# Fitting a nanobody to a DUF1508 protein

The nanobody covers a patch of its target, a DUF1508 domain-containing protein, where a turn between two strands lies beside a loop leading into a helix.

Target sequence: MIFGSINVKRNAKFKIKLSGDGQYYFVLVAPNNEIIATSETYLTKQKCKEGIEAVKKYAADADVEDETV

Starting nanobody: EVQLLESGGGEVQPGGSLRLSCAASGFTFSSNDMSWYRQAPGKQREWVSTIYSDGSTEYAESVKGRFTISRDNAKNTLYLQMSSLRAEDTAVYYCATELRDIFGGSHGRKKTYWGQGTLVTVKP

Co-folded model of the target and the binder:
Amino acid sequence: MIFGSINVKRNAKFKIKLSGDGQYYFVLVAPNNEIIATSETYLTKQKCKEGIEAVKKYAADADVEDETV
Amino acid sequence: EVQLLESGGGEVQPGGSLRLSCAASGFTFSSNDMSWYRQAPGKQREWVSTIYSDGSTEYAESVKGRFTISRDNAKNTLYLQMSSLRAEDTAVYYCATELRDIFGGSHGRKKTYWGQGTLVTVKP
């Protein structure tokens, strides 16, 4: 064991945060601690939580449409 | 044009009461959730209360039992009845709404609209 260099496995997580104007938003943080998605803002924490649940419900099966072509 | 115009702020003694109003126009008031926020000097704006289009309500823990949010859909007016006011309630109070696209075709994009604010000062 190397002291101070132990890699701890991390799950991905959603973090609920406050914007500069006091609204709620969430980020999805990958296991490597990078933010990989950021939501729009919501006026209530409850609506922000509903947004998280929507991502969890739809993300795995969502189609990818490339509108740049 | 969406407009939100707050009124009813003023100076009040600790323990006193005030009723704030927000006159709304430019959108279908009855179909949209309405919120109160406040910003004390030197602090970030913070959520106070929301009344949803279905009439249900939510409150920040710091104001539960003291503040009552209500709406009059016939007058397009949002209210905040404040009672048992404390020094820490001193702030500019804002009404706010998110206007959201109808599900089923929109990108889910929302825009937040804020009023100009009304000052509430609770005297020491």
């Amino acid at each position: 064991m190397i002291f101070g260099s132990i890699n701890v496995k991390r799950n991905a997580k959603f973090k609920i945060k406050l914007s500069g104007d006091g609204q709620y938003y969430f980020v999805l943080v990958a296991p490597n601690n990078e933010i990989i998605a950021t939501s729009e803002t919501y006026l209530t924490k409850q609506k922000c939580k509903e947004g998280i649940e929507a991502v969890k419900k739809y993300a795995a099966d969502a189609d990818v449409e490339d509108e740049t072509v | 044009e969406v407009q939100l115009l707050e009124s009813g702020g003023g100076e009040v003694q600790p323990g006193g009461s005030l009723r704030l109003s927000c006159a709304a126009s430019g959108f279908t008031f009855s179909s949209n959730d309405m919120s109160w926020y406040r910003q004390a000097p030197g602090k970030q704006r913070e959520w106070v209360s929301t009344i949803y289009s279905d009439g249900s309500t939510e409150y920040a823990e710091s104001v539960k039992g003291r503040f009552t949010i209500s709406r009059d859909n016939a007058k397009n007016t949002l209210y905040l009845q404040m009672s048992s006011l404390r020094a820490e309630d001193t702030a500019v109070y804002y009404c706010a709404t998110e206007l959201r696209d109808i599900f089923g075709g929109s990108h889910g994009r929302k825009k937040t609209y804020w009023g100009q604010g009304t000052l509430v000062t609770v005297k020491p």

Numbering runs sequentially along each chain, without an antibody scheme. All structures and effects on binding come from a computational model, not from measurement. Each round mutates the parent, meaning the best design so far.

## CDR3 and the target loop

Round 1. Binder R100 has no steady target contact. What does reversing its charge with R100E do?

Result: Predicted binding is weaker, and the model finds no reliable pose. The new acid may be repelled by target E40.

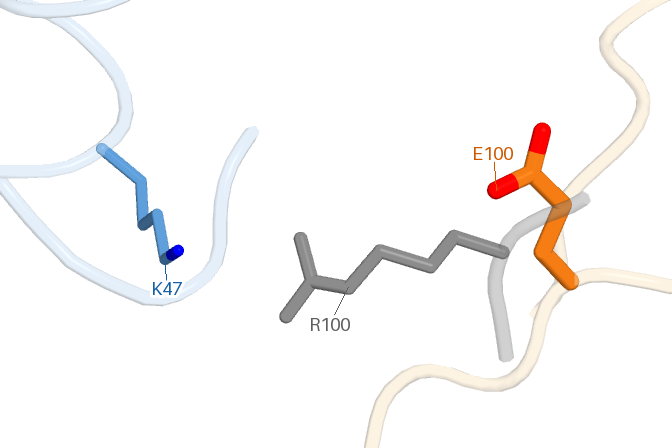
R100E with target K47, showing the old side chain in gray, the new in orange and the target in blue. Throughout, dashed lines are the polar contacts of just the one model drawn; the description keeps to bonds found in a majority of the models.

Round 2. Binder K110 rests against target E40. How does K110L fare?

Result: Predicted affinity falls, and the pose is uncertain. Leucine probably suits an acidic neighbor less well than lysine does.

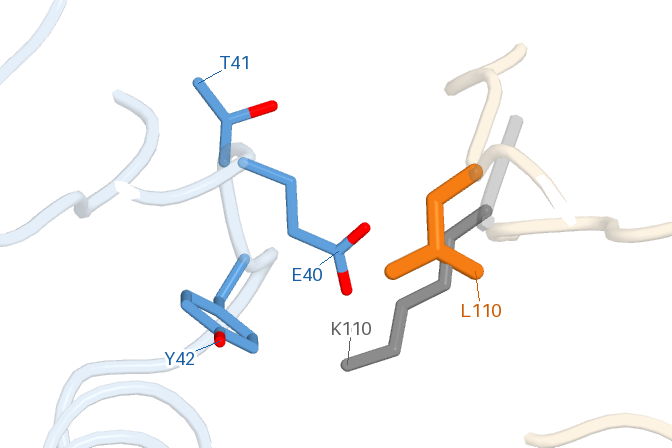
K110L with target E40, T41 and Y42.

Round 3. Binder A96 touches target L43. What follows from A96E?

Result: The mutation is predicted to be very damaging, with no dependable pose. A larger, charged group likely fits poorly against the hydrophobic leucine.

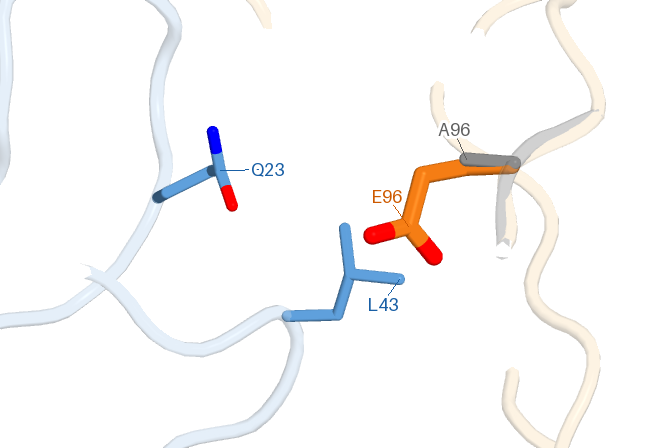
A96E overlaid on the parent's pose, with target Q23 and L43.

Round 4. Binder E98 lies against target Y42 and L43 and hydrogen-bonds to the L43 backbone. What does E98S do?

Result: Predicted binding is much weaker, and the complex is ill defined. Serine may be too short to reach the loop.

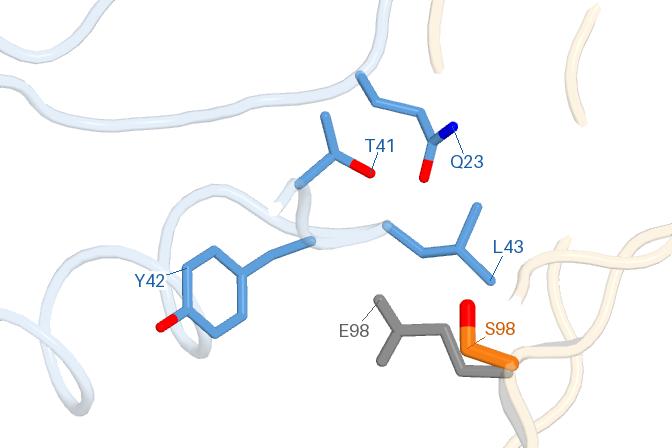
E98S on the parent's pose, with target Q23, T41, Y42 and L43.

## CDR1 and the target helix

Round 5. Binder D33 forms a salt bridge with target K47, while binder R100 lacks a steady partner. How do D33Q and R100Y fare together?

Result: The calculation strongly disfavors the pair and cannot place the binder reliably. Losing the salt bridge is a plausible cause, but neither mutation is tested alone.

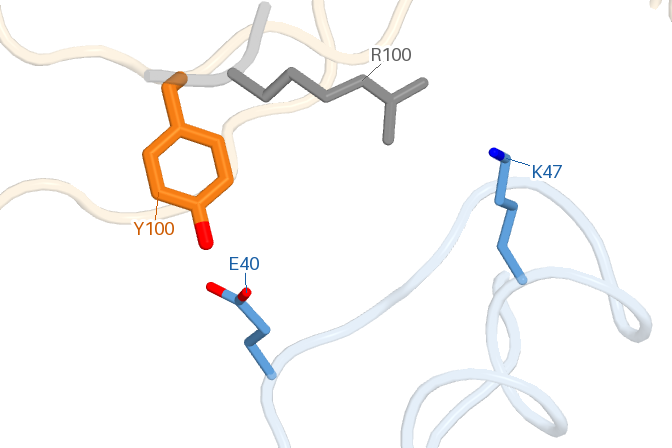
R100Y on the parent's pose, with target E40 and K47.

Round 6. What if the only mutation is D33Y, replacing the acid paired with target K47?

Result: Predicted affinity falls sharply, and no clear pose emerges. Both replacements for D33 remove its charge, which suggests that the charge matters.

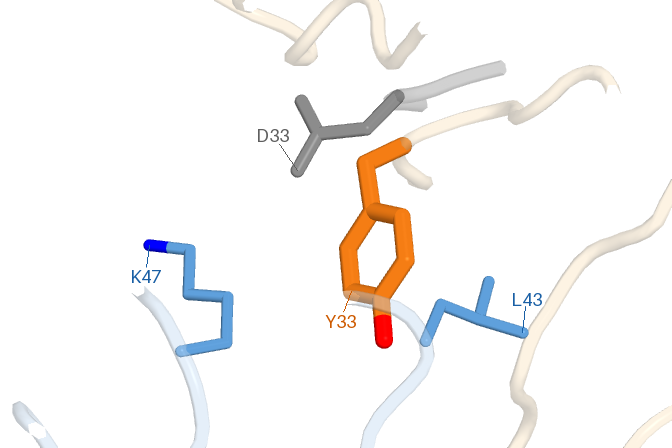
D33Y with target L43 and K47.

## Around target L43 and T44

Round 7. Binder A96 contacts target L43, which binder T97 only grazes. What do A96Y and T97G do?

Result: They are expected to reduce affinity greatly, and the pose is unresolved. Tyrosine may crowd L43, or glycine may loosen the base of CDR3.

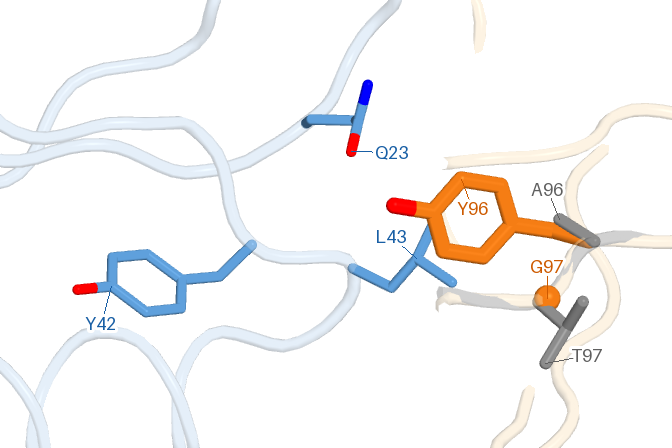
A96Y and T97G on the parent's pose, with target Q23, Y42 and L43.

Round 8. Binder E98 meets target Y42 and L43, and binder K110 meets target E40. What comes of E98R with K110L?

Result: Predicted binding is far weaker, with no trustworthy pose. K110L alone costs less, so arginine probably adds to the loss, perhaps through its bulky tip.

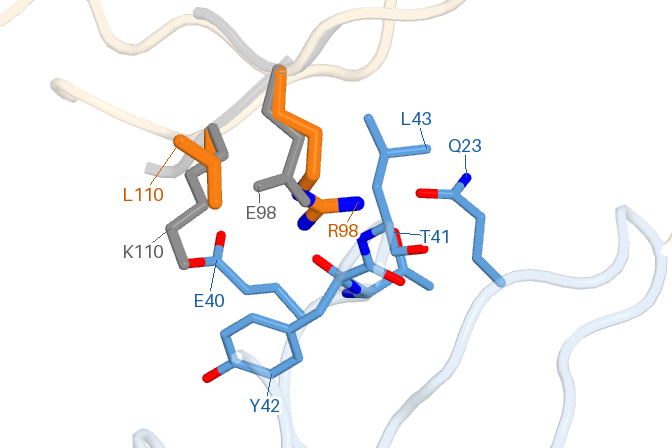
E98R and K110L on the parent's pose, with target Q23, E40, T41, Y42 and L43.

Round 9. Binder T50 sits against target T44. How does T50E fare?

Result: The calculation heavily disfavors it and leaves the placement in doubt. There may be little room for a longer, charged side chain.

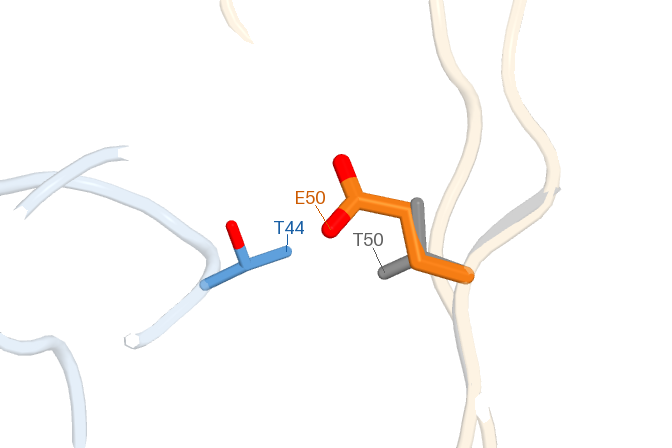
T50E on the parent's pose, with target T44.

Round 10. What does E98V do at the binder position touching target Y42 and L43?

Result: Predicted affinity falls steeply, without a settled pose. Valine is short and its side chain cannot hydrogen-bond, so this position likely needs reach and perhaps polarity.

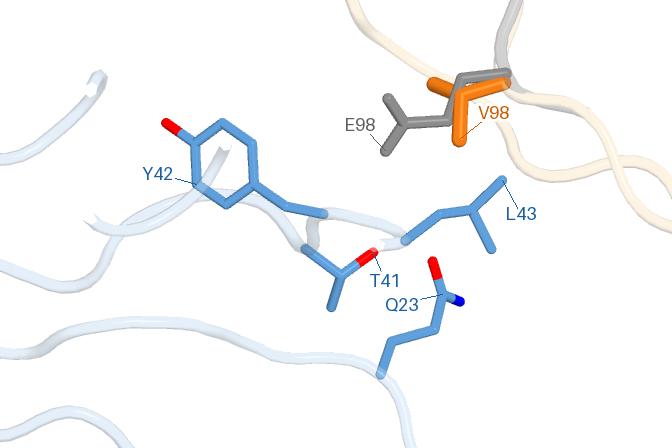
E98V on the parent's pose, with target Q23, T41, Y42 and L43.

Round 11. What if T50Y puts an aromatic ring where threonine meets target T44?

Result: This is predicted to be severely damaging, and no firm pose appears. Both larger replacements fare badly, suggesting a tight space.

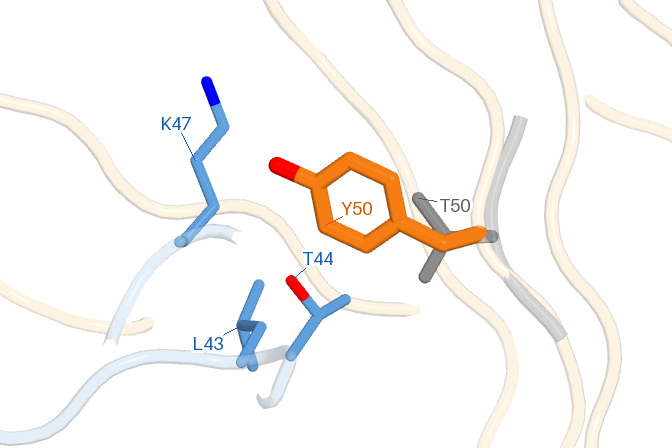
T50Y with target L43, T44 and K47.

## Along CDR3 and CDR2

Round 12. Binder F103 makes no lasting contact with the target. What does F103S do?

Result: Predicted binding is stronger, and this variant becomes the parent. S103 has no steady partner either, so its contacts do not explain the gain.

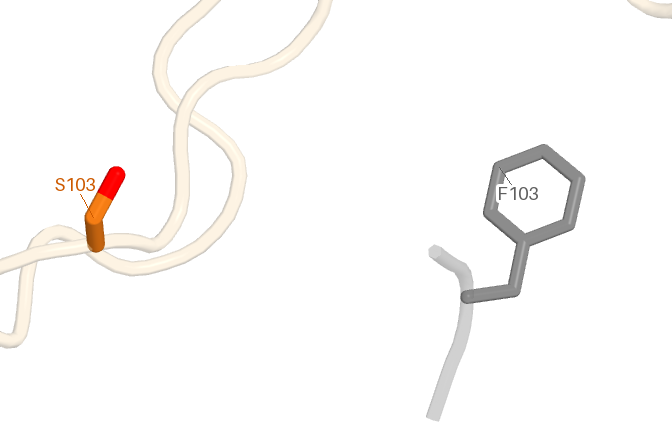
F103S with the old binder laid onto the new pose and no target residue near enough to draw.

Round 13. Binder T57 has no steady contact, while E98 engages target Y42 and L43. How do T57I and E98K fare together?

Result: The pair is favored by the calculation, and both mutations join F103S in the parent. I57 gains no steady contact. K98 lies against target T41, Y42 and L43 and hydrogen-bonds to the side chain and backbone of T41.

Elsewhere, binder Y37 gains a hydrogen bond to the target G22 backbone. Some contacts present in the F103S design disappear: binder R100's salt bridge with target E40, and binder K110's packing against E40 and bond to the T41 backbone. Lysine's long reach and hydrogen-bond donors may outweigh these losses, though T57I could also contribute.

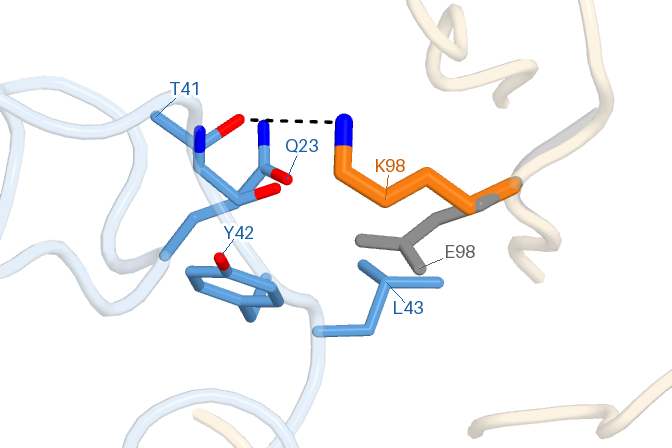
E98K with target Q23, T41, Y42 and L43.

Round 14. Binder K98 now bonds to target T41, while binder K110 only brushes target E40. What follows from K98M with K110L?

Result: Predicted affinity falls a long way, and the pose becomes unreliable. Methionine keeps the length but lacks lysine's donors, a likely cost, although K110L may share the blame.

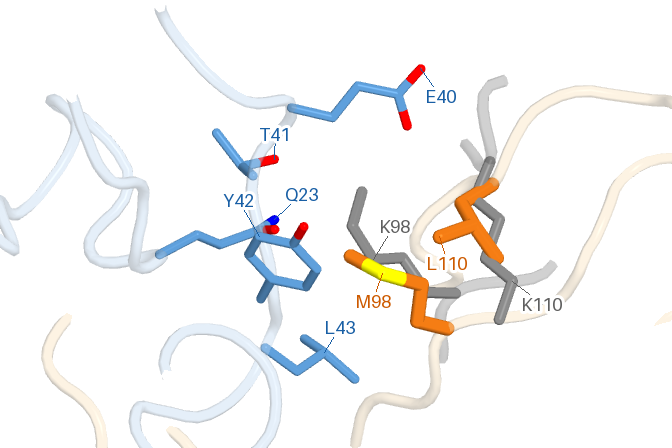
K98M and K110L with target Q23, E40, T41, Y42 and L43.

Round 15. What if K98Q puts a neutral amide where lysine meets target T41, Y42 and L43?

Result: The mutation is expected to enhance affinity and is carried forward. Q98 keeps both bonds to T41 and the contacts with Y42 and L43, and adds a hydrogen bond to target Q23. Binder R100 and K110 regain their lost contacts, while Y37 gives up its bond to target G22. An amide both donates and accepts hydrogen bonds, and its neutrality may better suit the basic residues of CDR3.

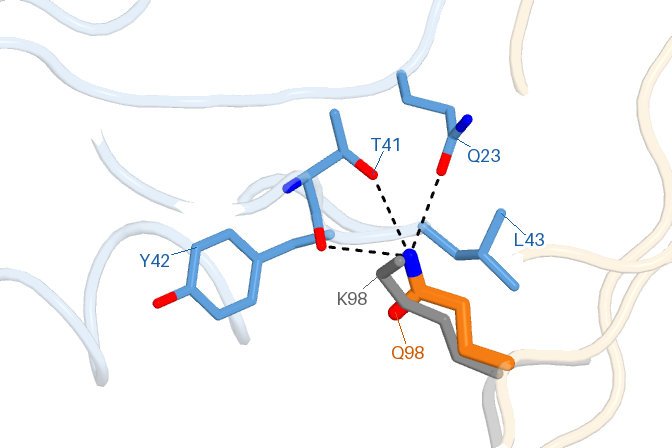
K98Q with target Q23, T41, Y42 and L43.

Round 16. Binder Y52 hydrogen-bonds to target T44 and leans on target K47. What does Y52W do?

Result: Predicted binding is much weaker, so the parent stays. W52 touches both residues but loses the hydrogen bond, suggesting that tyrosine's hydroxyl matters more than a larger ring.

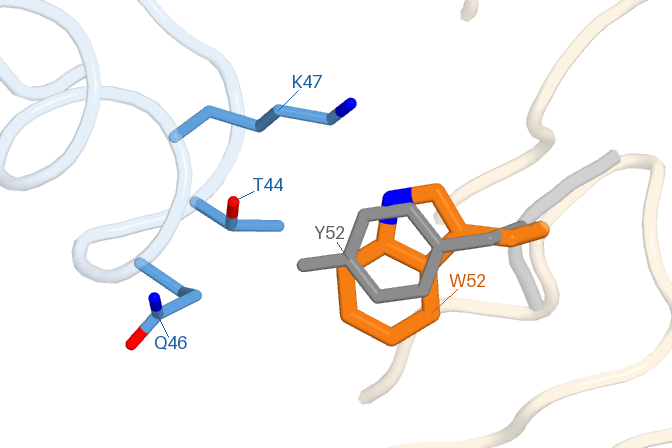
Y52W with target T44, Q46 and K47.

## The whole interface

The best design carries T57I, E98Q and F103S, and its predicted binding is far stronger than that of the starting nanobody.

Final sequence: EVQLLESGGGEVQPGGSLRLSCAASGFTFSSNDMSWYRQAPGKQREWVSTIYSDGSIEYAESVKGRFTISRDNAKNTLYLQMSSLRAEDTAVYYCATQLRDISGGSHGRKKTYWGQGTLVTVKP

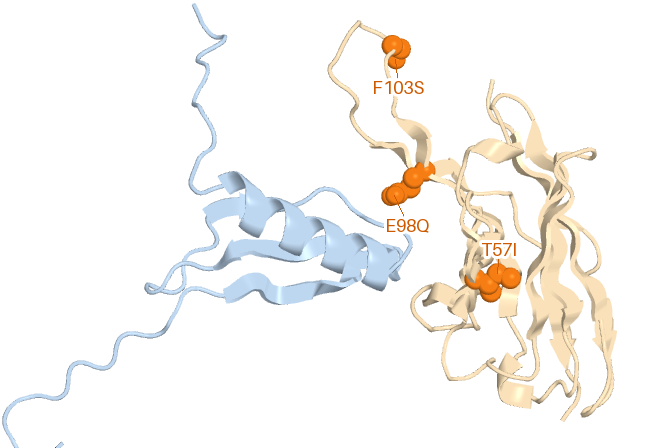
The final complex, with the target in pale blue, the binder in pale orange and side chains that differ from the start as orange spheres.

In the model, binder Y37, A96 and Q98 surround target L43, while binder Q44, T112 and W114 cover the turn and its strands. The predictions favor a small residue at binder position 96 and a fairly long, hydrogen-bonding one at 98, preferably glutamine. Toward target T44 and K47, they favor compact T50, hydroxyl-bearing Y52 and acidic D33, although the D33 salt bridge is not among the final contacts. They also favor basic R100 and K110 facing target E40, and serine over phenylalanine at 103 for reasons that remain unclear.

The calculations argue against bulk at binder positions 50 and 96, short or nonpolar side chains at 98, tryptophan at 52, and removing or reversing the charges at 33, 100 and 110.